Researcher: The target is a DUF3568 family protein from Planctomycetota, possibly a single domain of it. Where does the antibody Fv sit?

Modeller: On a mostly helical surface with an adjoining loop and strand. Structures and outcomes here are all computed, and only experiments could confirm them.

Researcher: The target sequence is: MDLCMKKGLCFMMPKNLLYIALLGITLFSNYGCVATLLVGGGAGAGTVAYLKGELKSTEEASIGSVWQAAHRAMKDLGFIVTNEEKNNLSAKLIAHGSEDTKIEINLESVSARLTNVKIRVGVFGNESLSRLTLERIKKHL

The starting Fv is: VH: DVQLQESGPSLVKPSQTLSLTCSVTGDSVSNNALSWIRKFPGNRLEYMGYVSILGITYYNPSLKSRISITRDTSKNQYYLDLNSVTTEDTATYYCANRELDYWGQGTLVTVSA VL: DIVLTQSPATLSVTPGNSVSLSCRASQSVDSFLHWYQQKSHESPRLLIKAASTLHSGIPSRFSGSGSGTDFTLSINSVETEDFGMYFCQQNKGQFYTFGGGTKLEIK

The two are predicted to dock like this:
Amino acid sequence: MDLCMKKGLCFMMPKNLLYIALLGITLFSNYGCVATLLVGGGAGAGTVAYLKGELKSTEEASIGSVWQAAHRAMKDLGFIVTNEEKNNLSAKLIAHGSEDTKIEINLESVSARLTNVKIRVGVFGNESLSRLTLERIKKHL
Amino acid sequence: DVQLQESGPSLVKPSQTLSLTCSVTGDSVSNNALSWIRKFPGNRLEYMGYVSILGITYYNPSLKSRISITRDTSKNQYYLDLNSVTTEDTATYYCANRELDYWGQGTLVTVSA
Amino acid sequence: DIVLTQSPATLSVTPGNSVSLSCRASQSVDSFLHWYQQKSHESPRLLIKAASTLHSGIPSRFSGSGSGTDFTLSINSVETEDFGMYFCQQNKGQFYTFGGGTKLEIK
């Protein structure tokens, strides 16, 4: 009693700390649920898988929208687009960063509202940069 | 809710270095790409350059030998240095995000003897 | 460099009338063309992104169209608060460029 009263913050700190911890757990759980949905994939939802140096995702957006978002993602990361191939069904974007780091993004239209995205960084792949690239693409959709 | 605020001197003498700071609130410098833009007295806008999320810098070729854009993650700030200024560098200077949808208020810098 | 040419340089209009502003690019920028408004002593304000997408919080009387090299910003029923400078901006290339601007003023 006296220790808690002497440190006034004792009562406030435990309560505030509990609220912060609950908010953190809630945010983590929500992020975890979102991450599970992104990884596990569902009908029409973003499906994310990384295999053999390539990150694959299905995004609920048209190929045109994803194409725009991919360009914006390259600018966010500071990569220079050097090659572009695009039609209504598929697209390929090649960009280069410092020290010849290469990002290749392939898009395939699944439907008017669904696009498959494939991201490869370098010859052997870089999972963390691939996921950052996807995160930036999704931010711009 | 990102907010950007430019700060620095309003008057710089010719041949000196113009140094400006962009302070960021509402997000981390390491999560954003940031641009510097200036507006000349005749209402002409010029994109000066940017620093990417990965810390990679790109400069307008017309400024390449004179410009430096840096950042300090511990202070949550970006910096613009423009060397060897002349009266032609008199302008209002803005920082903005990479998308150019969040702009600072701008700061007028006059280069005069 | 991708040069953006805006026309007209000045456009006088009576409030309530509609106007169109032109931006022409020296080479294709696909849909990587954006429109900004800047009033005196204010920072530029994004109106239209990606040629035709209305930015959040912008009145629906603003619209954009075009792709490639020819772009148009339209303002239906101009209001007194719409007067000021309008700029197009491209981000197709690595180094962004702006048009020279169109001044929209009261007739």

Numbering runs sequentially along each chain, with H: for heavy, L: for light and no prefix for the target. The first step is H:Tyr50→Arg + H:Ser52→Tyr + L:Ala50→Tyr + L:Tyr96→Gly. What do the originals touch?

Modeller: In CDR-H2, H:Tyr50 rests on Gly78, and H:Ser52 lies against Leu77, hydrogen-bonding to its backbone. L:Ala50 grazes Gln68 and Arg72, and L:Tyr96 leans on Lys75. The variant scores far below the start, with no reliable placement on the target. Several contacts are disturbed together, so no single swap can be blamed.

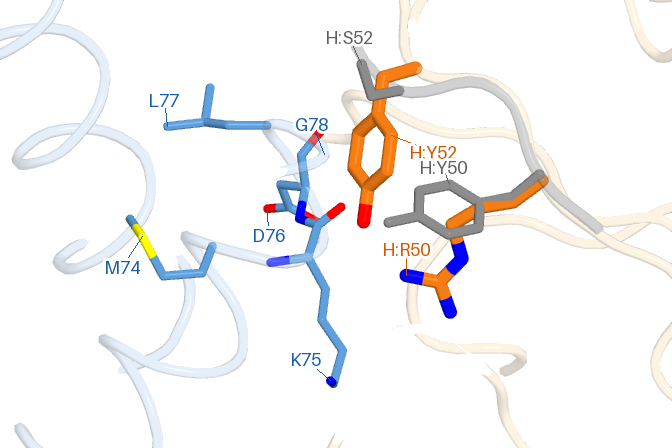
H:Ser52→Tyr and H:Tyr50→Arg are overlaid on the earlier pose near Lys75 to Gly78, with old side chains gray, new ones orange and target residues blue. The close-ups each come from a single predicted structure, whose polar contacts are dashed; the discussion ignores those that don't recur across predictions.

Researcher: What about H:Ala33→Pro + L:Asp30→Glu?

Modeller: H:Ala33, in CDR-H1, hardly reaches Asp76, while L:Asp30, in CDR-L1, sits near the similarly charged Glu84. This pair scores above the start and becomes the incumbent. The proline presses on Asp76, and H:Ile53 shifts its packing from Asp76 to Leu77. L:Glu30 still faces Glu84. The ring may fill space and stiffen the loop, though its contribution isn't isolated.

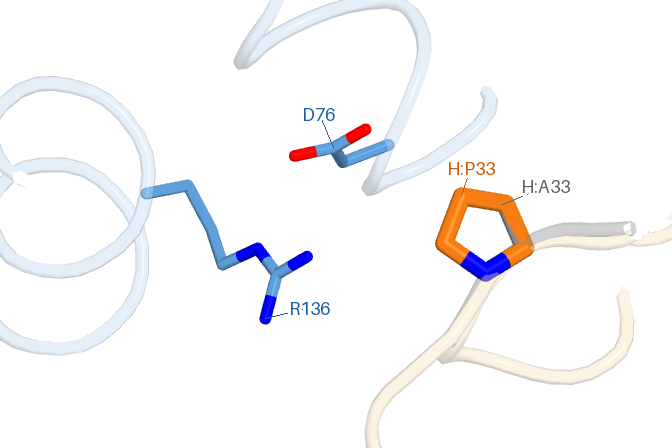
H:Ala33→Pro is shown near Asp76 and Arg136, with the old binder laid onto the new pose.

Researcher: And H:Pro33→Arg + H:Ile53→Leu + H:Tyr58→Ile + L:Lys92→Arg?

Modeller: Besides the proline's contact with Asp76, H:Ile53 makes a backbone-to-backbone hydrogen bond there and touches Leu77, Leu132 and Arg136. H:Tyr58 bonds to the Gly78 backbone and covers Gly78 and Ile80. L:Lys92 forms a salt bridge with Glu84. The result falls far below the incumbent, and its pose is uncertain. Arginine might crowd the proline's space, but any of the swaps could contribute.

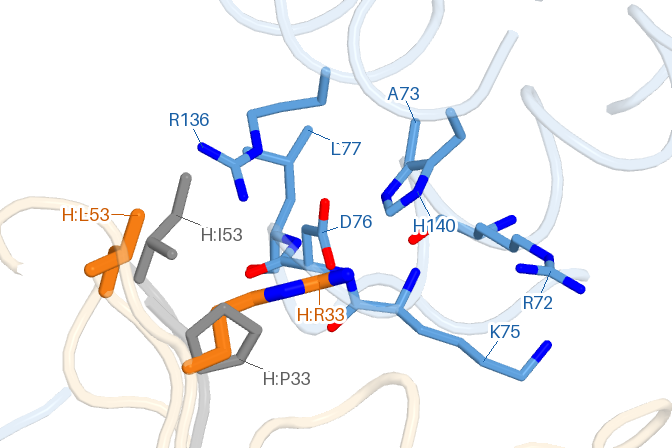
H:Pro33→Arg and H:Ile53→Leu are overlaid on the earlier pose around Asp76, Leu77 and Arg136.

Researcher: How does L:Phe32→Tyr fare alone?

Modeller: That CDR-L1 ring lies against Gln68 and His71 on a target helix. Tyrosine scores below the incumbent. It only brushes His71 and leaves Gln68, suggesting that the added hydroxyl keeps the ring from settling.

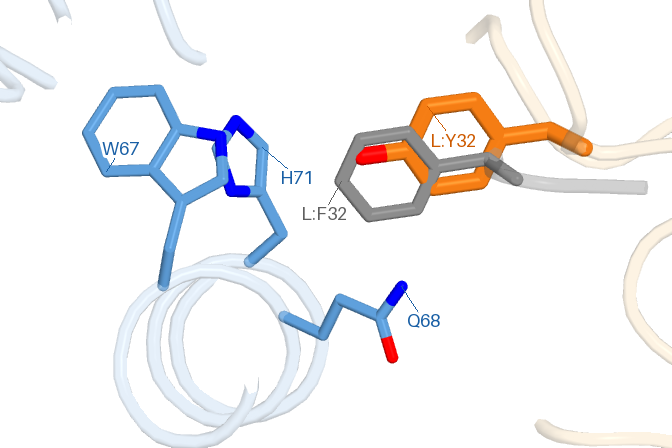
L:Phe32→Tyr is shown beside Trp67, Gln68 and His71.

Researcher: And in the combination H:Ser52→Asp + L:Phe32→Tyr?

Modeller: The serine holds the Leu77 backbone, and the phenylalanine has the helix contacts just described. Together the swaps score far below the incumbent, without a dependable pose. Tyrosine alone costs less, which implicates the aspartate. It is larger than serine, normally cannot donate a side-chain hydrogen bond, and brings negative charge near Asp76.

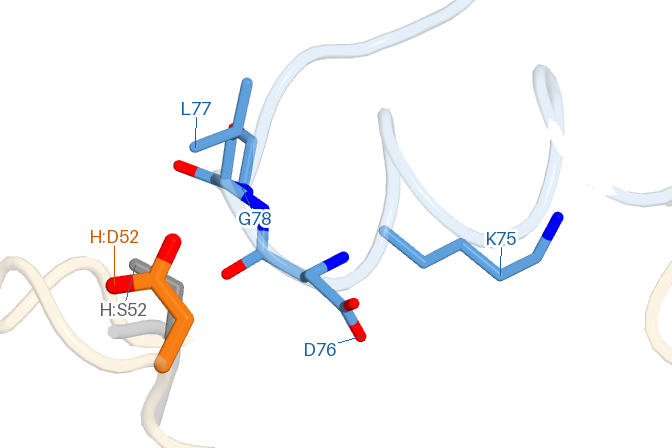
H:Ser52→Asp is overlaid on the earlier pose beside Lys75, Asp76, Leu77 and Gly78.

Researcher: What happens with H:Tyr50→His?

Modeller: In the incumbent, this tyrosine hydrogen-bonds to the Lys75 backbone. Histidine lands far below it, and no convincing complex emerges. The shorter side chain probably cannot reach as far as the tyrosine hydroxyl.

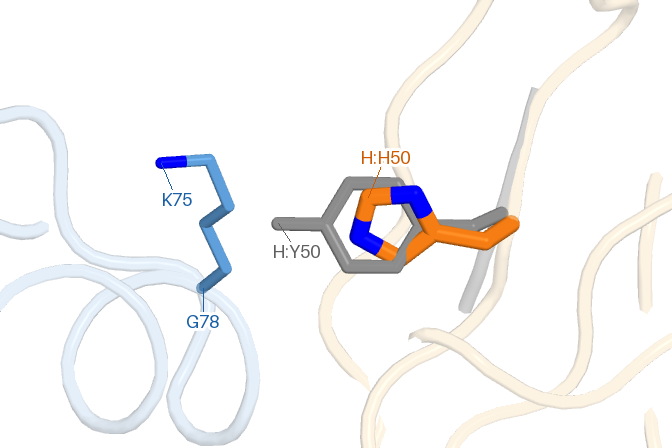
H:Tyr50→His is overlaid on the earlier pose near Lys75 and Gly78.

Researcher: Take H:Ser52→Asn + L:Tyr96→Trp.

Modeller: The serine bonds to Leu77, and the tyrosine, in CDR-L3, rests against Lys75. This step scores far below the incumbent, leaving the docking unresolved. Both replacements are bigger, so crowding at either position is plausible.

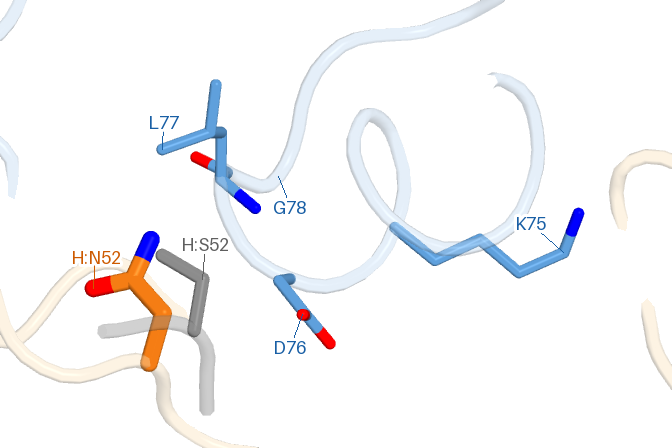
H:Ser52→Asn is overlaid on the earlier pose alongside Lys75 to Gly78.

Researcher: How about H:Tyr50→His + H:Gly55→Pro + H:Tyr58→Asp + L:Ser31→Thr?

Modeller: The tyrosines bond to the backbones of Lys75 and Gly78, respectively. H:Gly55 has no stable contact, and L:Ser31 skims Gln68. The set comes out far below the incumbent, with no trustworthy pose. The histidine does that by itself, so we learn little about the others.

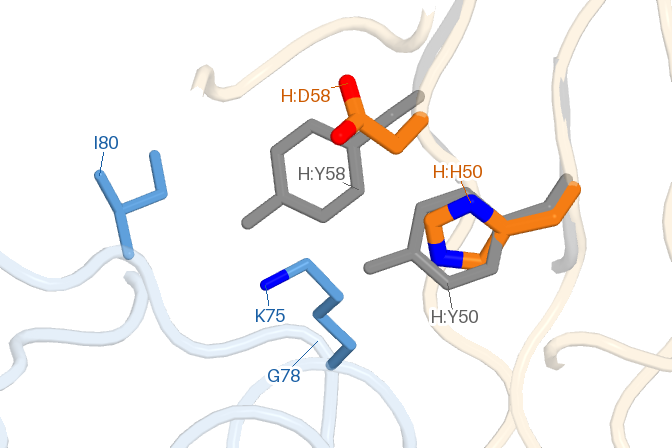
H:Tyr50→His and H:Tyr58→Asp are overlaid on the earlier pose near Lys75, Gly78 and Ile80.

Researcher: What does H:Arg98→Leu do?

Modeller: This CDR-H3 arginine lies against Lys75. Leucine scores far above the incumbent and takes its place. It touches the same lysine, so the likely explanation is charge: leucine can nestle against the lysine's hydrocarbon stem without putting one positive group beside another.

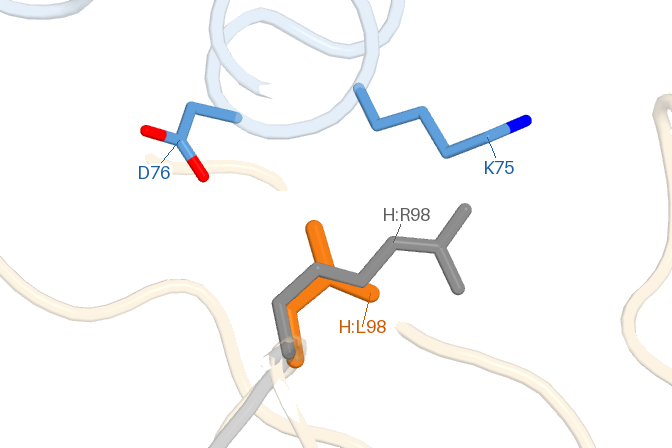
H:Arg98→Leu is shown next to Lys75 and Asp76.

Researcher: And L:Ser31→Leu?

Modeller: Serine has only a glancing contact with Gln68. The variant scores level with the incumbent, which stays. Leucine does pack against Gln68, but extra contact there apparently adds little.

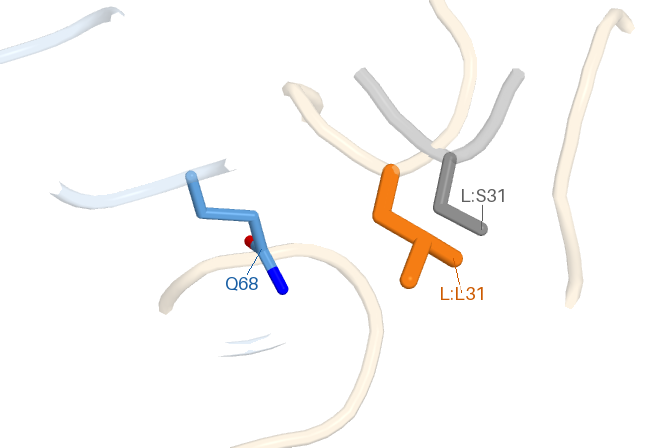
L:Ser31→Leu is shown beside Gln68.

Researcher: What about L:Tyr96→Phe?

Modeller: The tyrosine sits against Lys75. The score is essentially unchanged, so the swap isn't kept. Phenylalanine preserves that packing, although a backbone hydrogen bond from L:Gly93 to Lys75 disappears. The hydroxyl seems dispensable.

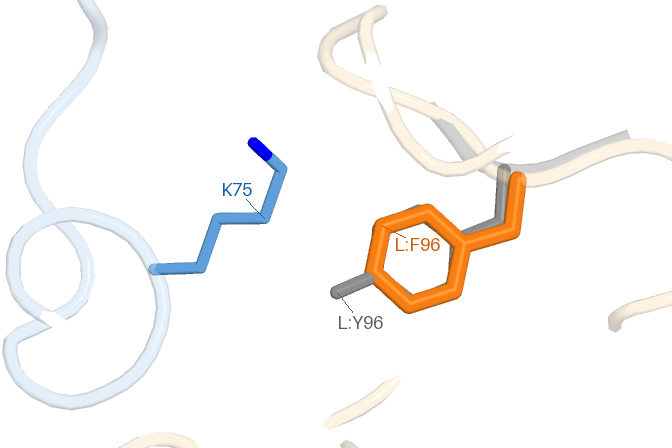
L:Tyr96→Phe is shown with Lys75.

Researcher: And H:Asn31→Ser?

Modeller: This CDR-H1 asparagine hydrogen-bonds to Arg136 through its own backbone. Serine roughly ties with the incumbent and isn't adopted. The bond survives, presumably because it doesn't depend on the side chain.

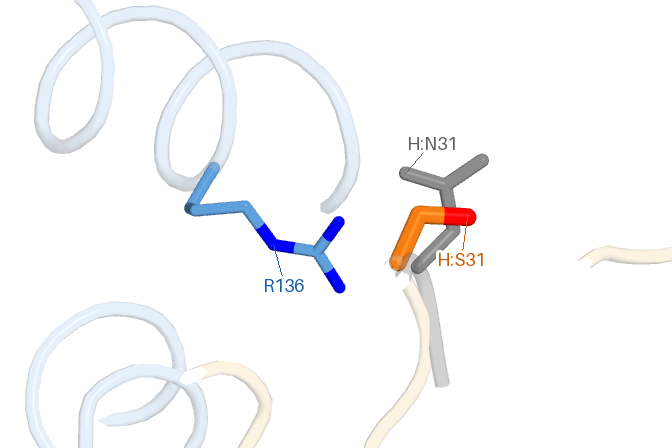
H:Asn31→Ser is shown near Arg136.

Researcher: How does H:Asn31→Glu + H:Leu34→Trp + H:Tyr58→Leu + L:Asn91→Asp do?

Modeller: H:Asn31 has its bond to Arg136, and H:Leu34 makes no lasting contact. H:Tyr58 bonds to Gly78 and covers it and Ile80, while L:Asn91 just reaches Arg72 and Lys75. This set scores above the incumbent, and all four swaps carry forward.

L:Asp91 forms a salt bridge with Arg72, and H:Glu31 keeps the backbone bond. H:Leu58 retains the packing without the hydrogen bond, and H:Trp34 has no consistent target contact. Nearby, H:Asn32 gains a bond to Arg136, H:Ile53 trades Leu77 and Leu132 for Asp76, and H:Glu99 stops packing against Arg72. Added negative charge plausibly suits these arginines, but no swap can take sole credit.

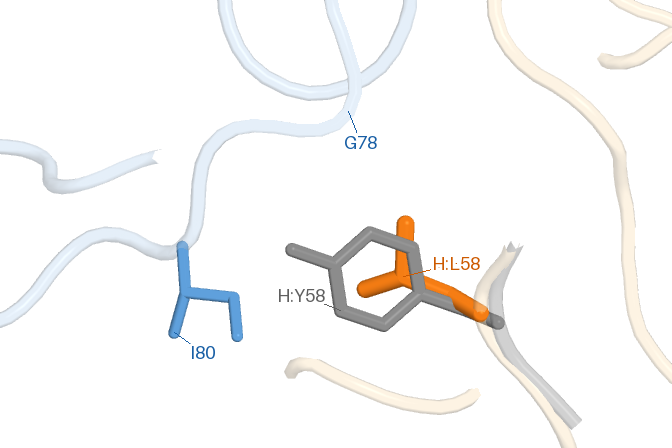
H:Tyr58→Leu is shown against Gly78 and Ile80.

Researcher: What about H:Ser52→Asn + L:Gly93→Asn?

Modeller: The serine bonds to Leu77, and the glycine's backbone bonds to Lys75. The pair scores far below the incumbent. Both bonds vanish: H:Asn52 moves against Asp76, and L:Asn93 hardly meets Lys75. H:Tyr50 loses its packing on Lys75, H:Leu54 leaves Leu77, and H:Ile53 slips from Asp76 to Leu77. H:Glu99 gains contacts with Arg72 and His140, evidently too little to compensate. The larger side chains probably unseat the loops, though their effects can't be separated.

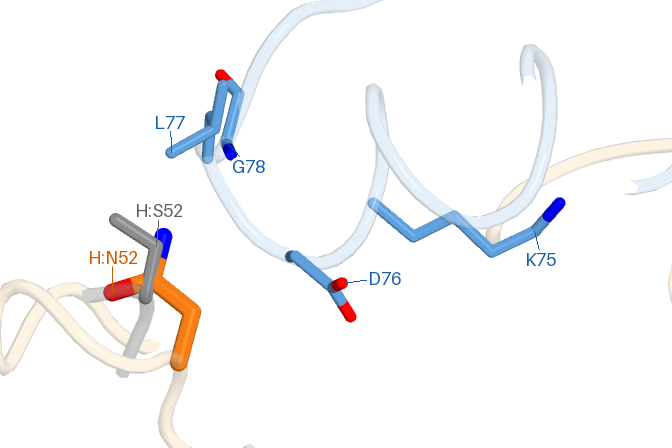
H:Ser52→Asn is shown beside Lys75, Asp76, Leu77 and Gly78.

Researcher: Which design comes out best overall?

Modeller: The one carrying H:Asn31→Glu + H:Ala33→Pro + H:Leu34→Trp + H:Tyr58→Leu + H:Arg98→Leu + L:Asp30→Glu + L:Asn91→Asp. It scores far above the start, with a confidently predicted interface.

Its sequence is: VH: DVQLQESGPSLVKPSQTLSLTCSVTGDSVSENPWSWIRKFPGNRLEYMGYVSILGITLYNPSLKSRISITRDTSKNQYYLDLNSVTTEDTATYYCANLELDYWGQGTLVTVSA VL: DIVLTQSPATLSVTPGNSVSLSCRASQSVESFLHWYQQKSHESPRLLIKAASTLHSGIPSRFSGSGSGTDFTLSINSVETEDFGMYFCQQDKGQFYTFGGGTKLEIK

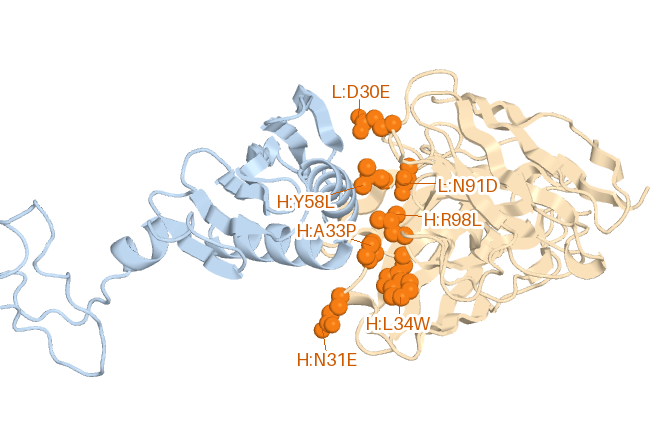
The final complex shows the target in pale blue, the binder in pale orange and side chains that differ from the start as orange spheres.

Researcher: So what does this target want from a binder?

Modeller: The predictions favor a close fit along Lys75 to Gly78, with hydrogen bonds to the target's backbone from a long tyrosine at H:50, a small serine at H:52 and the main chain of H:Ile53. Around Lys75 they favor uncharged packing: leucine at H:98, the clearest single gain, and tyrosine or phenylalanine at L:96. Phenylalanine at L:32 suits Gln68 and His71, while either leucine or tyrosine at H:58 can cover Ile80.

The best model also has proline at H:33 against Asp76, acids at L:91 and H:99 for Arg72, lysine at L:92 for Glu84, and hydrogen bonds from H:31 and H:32 to Arg136, though their individual worth is untested. Position 31 of either chain looks tolerant. For predicted binding, avoid arginine at H:98, histidine at H:50 and tyrosine at L:32, and be wary of enlarging H:Ser52, since every variant that does so scores far lower, albeit always alongside other swaps.